# Shaping a minibinder against a PIN domain protein

The binder covers a mixed surface on a PIN domain-containing protein from Streptosporangiales: a helical face with exposed hydrophobic side chains, a neighbouring strand, and loops bearing charged residues. The binder has 66 residues and lays two helices across this site.

Target sequence: MGRGGHEGHEGDGGGAPPGTDGQGRRVMEGCVLDTGALIALERRGKQQYLTALLRELGREGEIIVSAGSLAEAWRGTPRQAALAMLLRRPSTQVVEITVPVAKAIGVFLGLRQDGDDLVDAHVVMLARRHHVPVITTDPSDLRALDPKLTVLQI

Starting binder: DEEEEEEEVEELKKEYEKVLKNWSKAIEEKKKRLDSSEGSENTYRNLVRIYLIAKRLFIKFLKKNQ

Predicted structure:
Amino acid sequence: MGRGGHEGHEGDGGGAPPGTDGQGRRVMEGCVLDTGALIALERRGKQQYLTALLRELGREGEIIVSAGSLAEAWRGTPRQAALAMLLRRPSTQVVEITVPVAKAIGVFLGLRQDGDDLVDAHVVMLARRHHVPVITTDPSDLRALDPKLTVLQI
Amino acid sequence: DEEEEEEEVEELKKEYEKVLKNWSKAIEEKKKRLDSSEGSENTYRNLVRIYLIAKRLFIKFLKKNQ
Repeated sequence: MGRGGHEGHEGDGGGAPPGTDGQGRRVMEGCVLDTGALIALERRGKQQYLTALLRELGREGEIIVSAGSLAEAWRGTPRQAALAMLLRRPSTQVVEITVPVAKAIGVFLGLRQDGDDLVDAHVVMLARRHHVPVITTDPSDLRALDPKLTVLQI
Repeated sequence: DEEEEEEEVEELKKEYEKVLKNWSKAIEEKKKRLDSSEGSENTYRNLVRIYLIAKRLFIKFLKKNQ
């Protein structure tokens, strides 16, 4: 009668990837954080605000982070405790740069011909895929890659 | 030090105000695209939801520090 100890999970997280089938809307509640937003979690003036905001956003949506942005921001210091806590929450999705993702980034940059930062490209691609804004400290490089990108500047 | 704490509160207040100003501009931009049929209503609603969360947090901050 048992199925070998496989435990079902009925949560709303981690189901089929949004928007991959092209059949329905892929509108996802939440946001993408770029490198600058991750670094802002270390800064006294922004940490309390961002921590509270991201906690509330994560209640009904996803916080999406490129693994590239994480690599640029992470140093493993005690000042990054807020970032470490963000990364541990179930609502935070860190998206790896696998071979298929790396190839998609290359195609994206080649089509733009003025792209110069693979991490910014990945951030833009994630925001487009999930139909969510990017929270950023400096939107200029992201807007150079996608002038129509929805950005929320902090 | 009491003076240092007041400076920290004032700095955080300025950060909230800056963020809300920047985000209201982003909402206005998205609204214009929606009105011209270049945007998605669901994307606009998500943006407004995020803004309202930020605004609620700011109001809570003000009550706590008055």

All structures and outcomes here are computed, with nothing measured in a laboratory. Each design is compared with its parent sequence, the best one so far. Residues belong to the binder unless marked as the target's.

## N46V and R49E

Is this design worse at binding than the parent sequence?

Result: Yes, it is predicted to be worse. In helix 2, N46 hydrogen-bonds to the backbone of target G30, whereas valine rests against target M28. R49E turns a salt bridge with target E29 into a meeting of negative charges. Either change could be responsible.

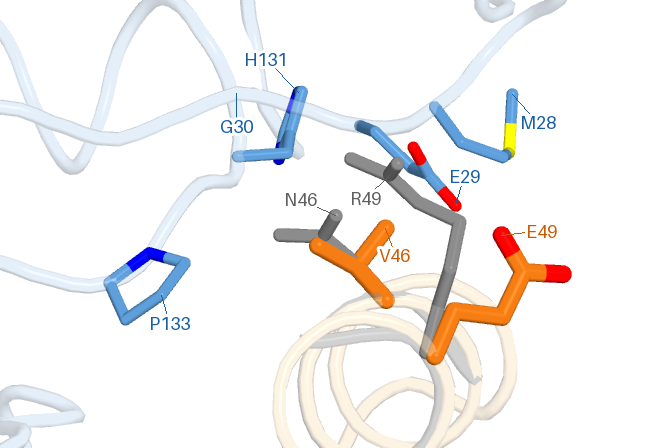
N46V and R49E near target M28, E29 and G30, with old side chains gray, new ones orange and target residues blue. Only one of the repeated predictions is pictured each time, with dashes for its possible hydrogen bonds; a bond that most other predictions lack is treated as absent in the text.

## T43V

I can only afford designs that improve binding. Does T43V qualify?

Result: It qualifies; predicted binding goes up. Threonine in helix 2 only grazes target H131. Valine, similar in shape but nonpolar, packs against target H131 and T150 and forms a backbone-to-backbone hydrogen bond with the histidine. Neighbouring N42 gains hydrogen bonds to the backbone of target M28 and H131, suggesting that this whole end sits more snugly. T43V is carried forward.

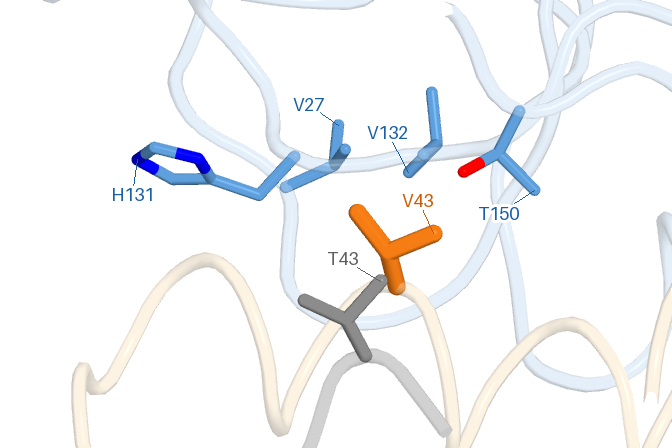
T43V beside target H131, V132 and T150.

## E8V, R49H, I53G and L57Q

Is binding gained or reduced with this set?

Result: Greatly reduced, in the prediction. Glycine, which has no side chain and tends to destabilize helices, gives up I53's packing on target L53 and E56. H49 replaces the salt bridge to target E29 with hydrogen bonding, Q57 hydrogen-bonds to target E56, and V8 makes no lasting contact. N42 also loses its new hydrogen bonds. Glycine is a plausible cause, though untested alone.

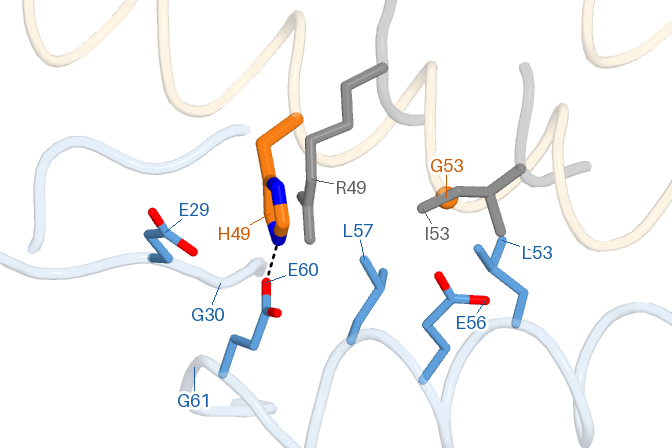
R49H and I53G near target E29, L53, E56 and E60.

## L12T, V19M, K30Y and R49W

Does this design bind worse than the parent sequence?

Result: No, it is predicted to be about equivalent. W49 gives up the salt bridge but spreads over target E29, G30, L57 and E60, which may compensate. T12 loses leucine's packing on target Q48 and Y49. M19 keeps valine's partners, and Y30, like lysine, only brushes target T150.

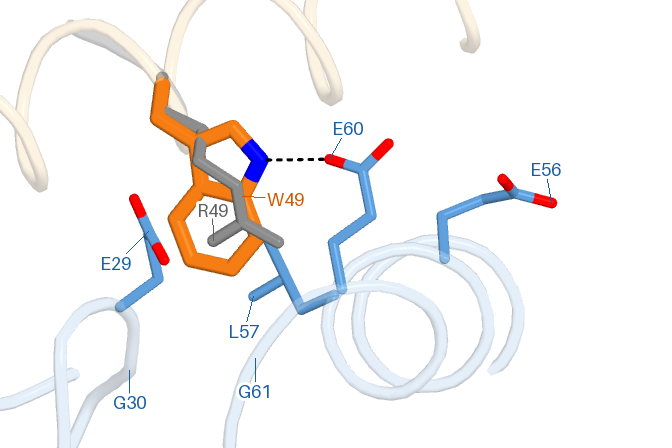
R49W among target E29, G30, L57 and E60.

## A26F

My budget covers only improvements. Does A26F qualify?

Result: It doesn't; predicted binding goes down. Alanine in helix 1 lightly touches target V151 and L152, and the much larger ring only skims target R143 and V151. R49 also stops packing on target E29. The ring may disturb the fit, but the contacts give no clear explanation.

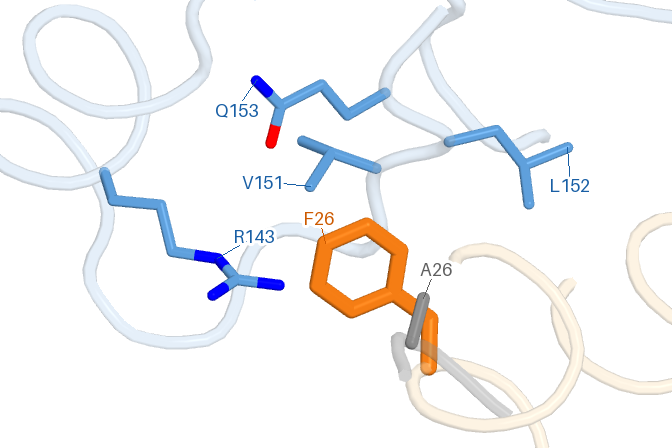
A26F near target R143, V151 and L152.

## E8Y and L12V

Is binding gained or reduced with this pair?

Result: Gained, by prediction. Early in helix 1, E8 hardly reaches target R44, while tyrosine packs against it, as aromatic rings often do with arginine. The shorter V12 withdraws from target Q48 and Y49, and E11 and E15 settle against target G45. The helix may sit closer, though neither substitution is tested alone. Both are kept.

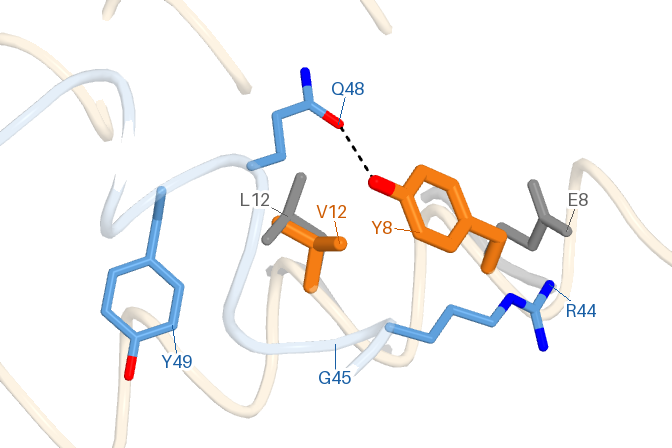
E8Y and L12V near target R44, G45, Q48 and Y49.

## W23A, K30A, L47A and A54L

Is this design a worse binder than the parent sequence?

Result: No, it is predicted to be better. A23 surrenders tryptophan's packing on target L53, L152 and I154 and its hydrogen bond to target Q153. A47 gives up packing on target T150 and L152, while position 30 stays marginal. However, L54 packs on target Y49 and L53, where alanine made little contact, V19 reaches target L152, and N22 hydrogen-bonds to the backbone of target Q153. Redistributing bulk may let the helices fit better. All four substitutions join the parent sequence.

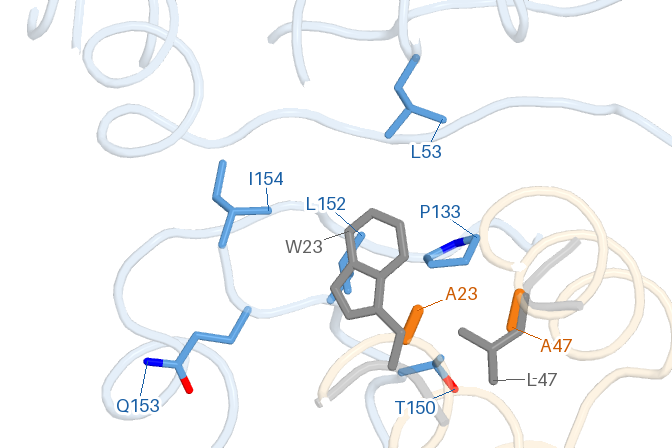
W23A and L47A facing target L53, P133, T150, L152 and I154.

## A23S, E29S, E38N and N42S

I can only pay for better binding. Does this set qualify?

Result: It doesn't; predicted binding is flat. S42 keeps asparagine's hydrogen bonds to the backbone of target M28 and H131, though not its packing. S29 loses the salt bridge to target R143, suggesting that this pairing is dispensable. Positions 23 and 38 remain only lightly engaged.

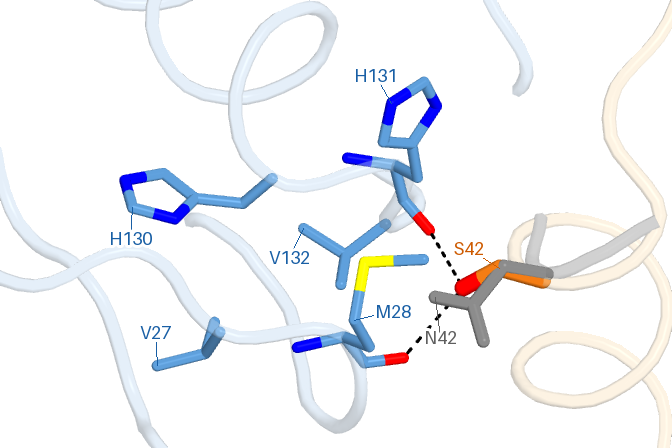
N42S beside target V27, M28 and H131.

## V43A and L57Y

Is binding gained or reduced here?

Result: Neither; the prediction is essentially unchanged. A43 loses valine's packing but keeps the hydrogen bond to target H131, which runs between backbones. Y57 stays on target A52 and trades packing on target L53 for packing and a hydrogen bond with target E56. A loss and a gain could be cancelling.

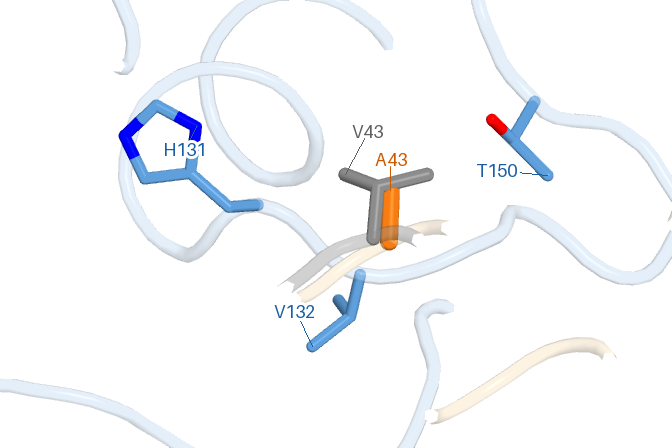
V43A beside target H131, V132 and T150.

## V12L, A23F, S36D and L54F

Does this set make binding worse than in the parent sequence?

Result: No, it is modelled as about equal. F23 packs on target L152 and I154, which alanine scarcely engages, while F54 keeps target Y49 but loses target L53. L12 shifts from target Q48 to G45, E11 loses its salt bridge to target R44, and position 36 stays off the interface. The added bulk brings no net benefit.

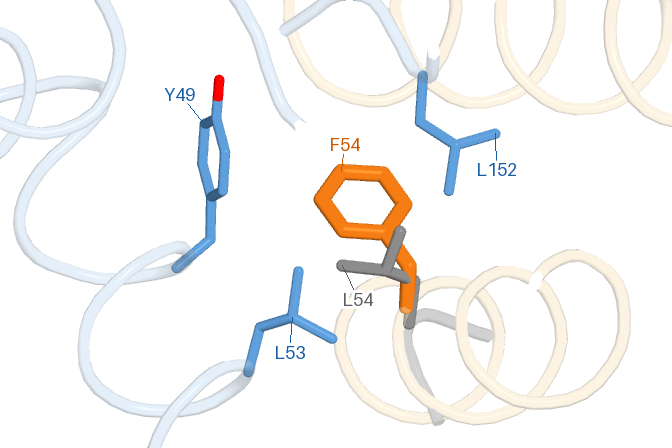
L54F near target Y49, L53 and L152.

## E11S, E15V, A30I and V43D

With funds only for improvements, does this design qualify?

Result: It doesn't; predicted binding falls sharply. S11 and V15 remove the salt bridges to target R44 and K46. D43 loses valine's packing and backbone hydrogen bond, placing a charge where a nonpolar group fitted. I30 adds packing on target T150. The lost bridges and the aspartate may both contribute.

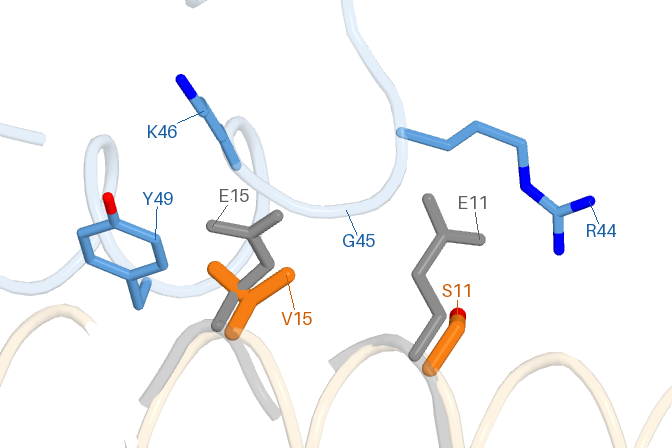
E11S and E15V near target R44, G45, K46 and Y49.

## Y16F and S40T

Is binding gained or reduced with these two?

Result: Neither; computed binding stays about level. Lacking tyrosine's hydroxyl, F16 loses the hydrogen bond and packing with target Q48 but still rests on target Y49. Y8 picks up a hydrogen bond to target Q48, perhaps compensating. In the binder's loop, T40 keeps serine's packing on target H131 without its hydrogen bond.

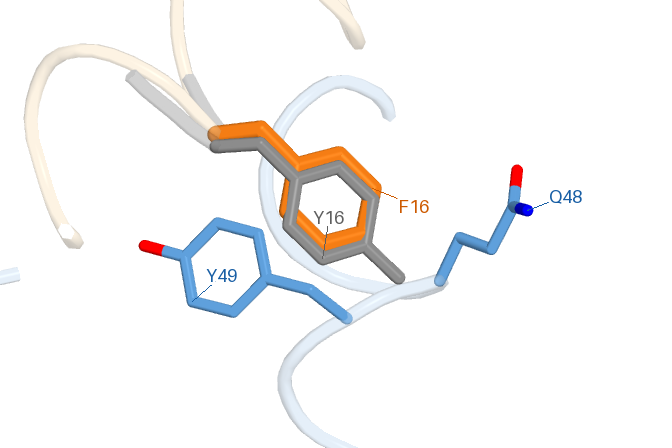
Y16F beside target Q48 and Y49.

## E15Y, Y16S, R33W and F61H

Is this design worse at binding than the parent sequence?

Result: Yes, weaker binding is expected. Y15 exchanges the salt bridge to target K46 for packing, and E11 loses its bridge to target R44. S16, H61 and V12 all let go of target Q48. W33 still lies against target K148 but lacks arginine's hydrogen bonds to that loop's backbone. The cost may be spread across these losses.

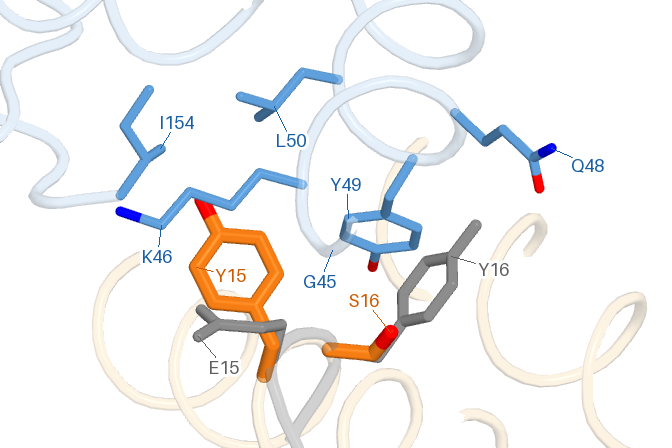
E15Y and Y16S near target K46, Q48, Y49 and I154.

## R33Q and S40D

Only improvements fit my budget. Does this pair qualify?

Result: It doesn't; modelled binding is flat. Q33 keeps arginine's packing and hydrogen bond to the backbone of target K148, losing the bond to target P147. D40 engages target H131 as serine does. Hydrogen bonding seems to need no particular charge at either position.

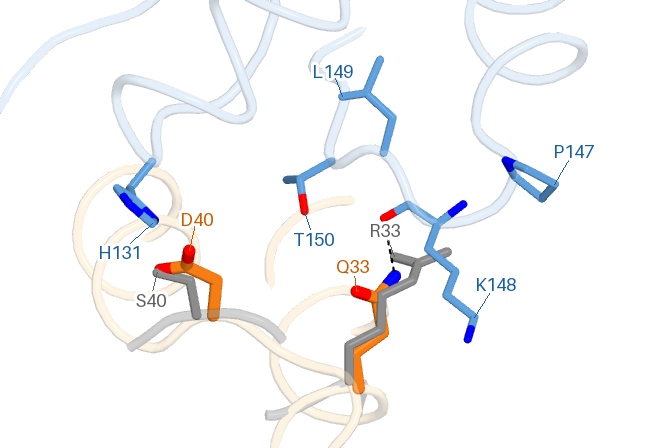
R33Q and S40D near target H131, P147 and K148.

## I53M

Is binding gained or reduced with I53M?

Result: Neither; it is predicted to be unchanged. Methionine packs on target L53, E56 and L57 just as isoleucine does, so this patch appears to accept either hydrophobic shape.

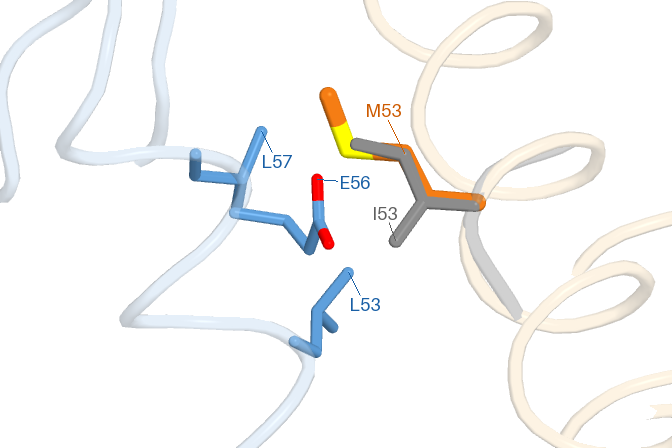
I53M against target L53, E56 and L57.

## N22Q

Does N22Q bind worse than the parent sequence?

Result: No, the two are computed to be about equivalent. The longer amide still packs on target Q153 but loses the hydrogen bond to its backbone, which apparently contributes little.

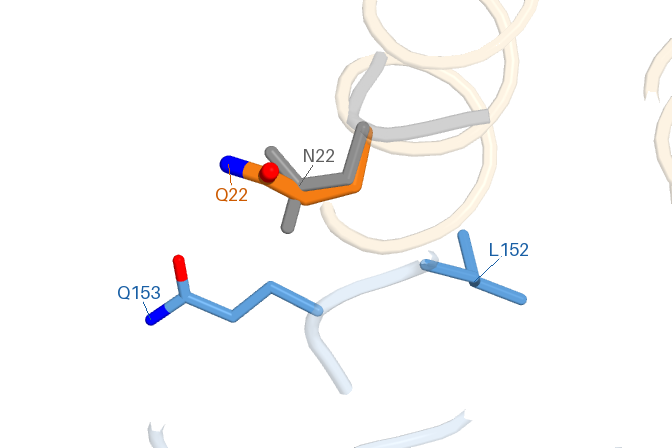
N22Q beside target L152 and Q153.

## R49K

I can only fund better binding. Does R49K qualify?

Result: It doesn't; expected binding holds steady. Lysine keeps the salt bridge to target E29 and adds one to target E60, but loses arginine's packing on target E29 and L57. Either positive side chain seems to suit this acidic patch.

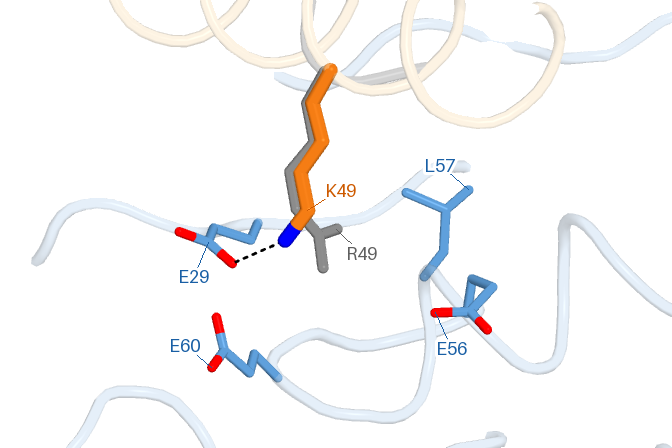
R49K near target E29, L57 and E60.

## The best design and what the target wants

The best design combines E8Y, L12V, W23A, K30A, T43V, L47A and A54L. It is predicted to bind far better than the starting binder, with a confidently modelled interface.

Final binder: DEEEEEEYVEEVKKEYEKVLKNASKAIEEAKKRLDSSEGSENVYRNAVRIYLILKRLFIKFLKKNQ

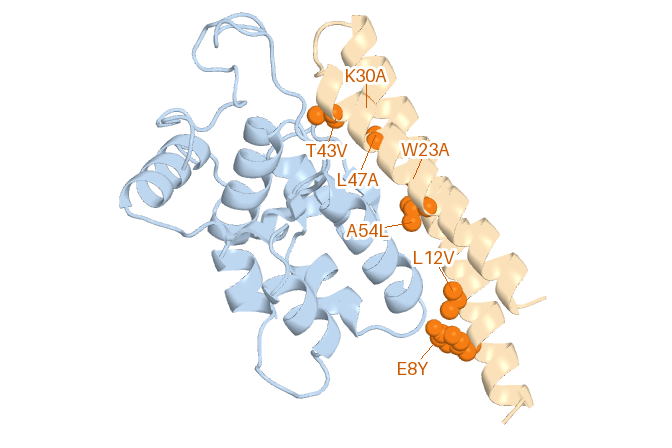
The final complex, with the target pale blue, the binder pale orange and side chains that differ from the start as orange spheres.

Along helix 1, the predictions favor tyrosine at 8, paired with valine at 12, and glutamates at 11 and 15 facing target R44 and K46. An aromatic residue at 16 and a hydrophobic one at 19 cover target Y49.

In helix 2, they favor a small nonpolar side chain at 43, where valine has the only individually demonstrated gain, and hydrogen-bonding side chains at 42 and 46 for the target's loop backbone. Position 49 takes arginine or lysine, and possibly tryptophan. Hydrophobic side chains at 50, 53, 54 and 57 cover the helical face around target L53, while alanine suffices at 23, 30 and 47.

The predictions argue against phenylalanine at 26. Less certainly, because these substitutions come in groups, they discourage acidic residues at 43 or 49, glycine at 53, and stripping away the contacts with target R44, K46 and Q48.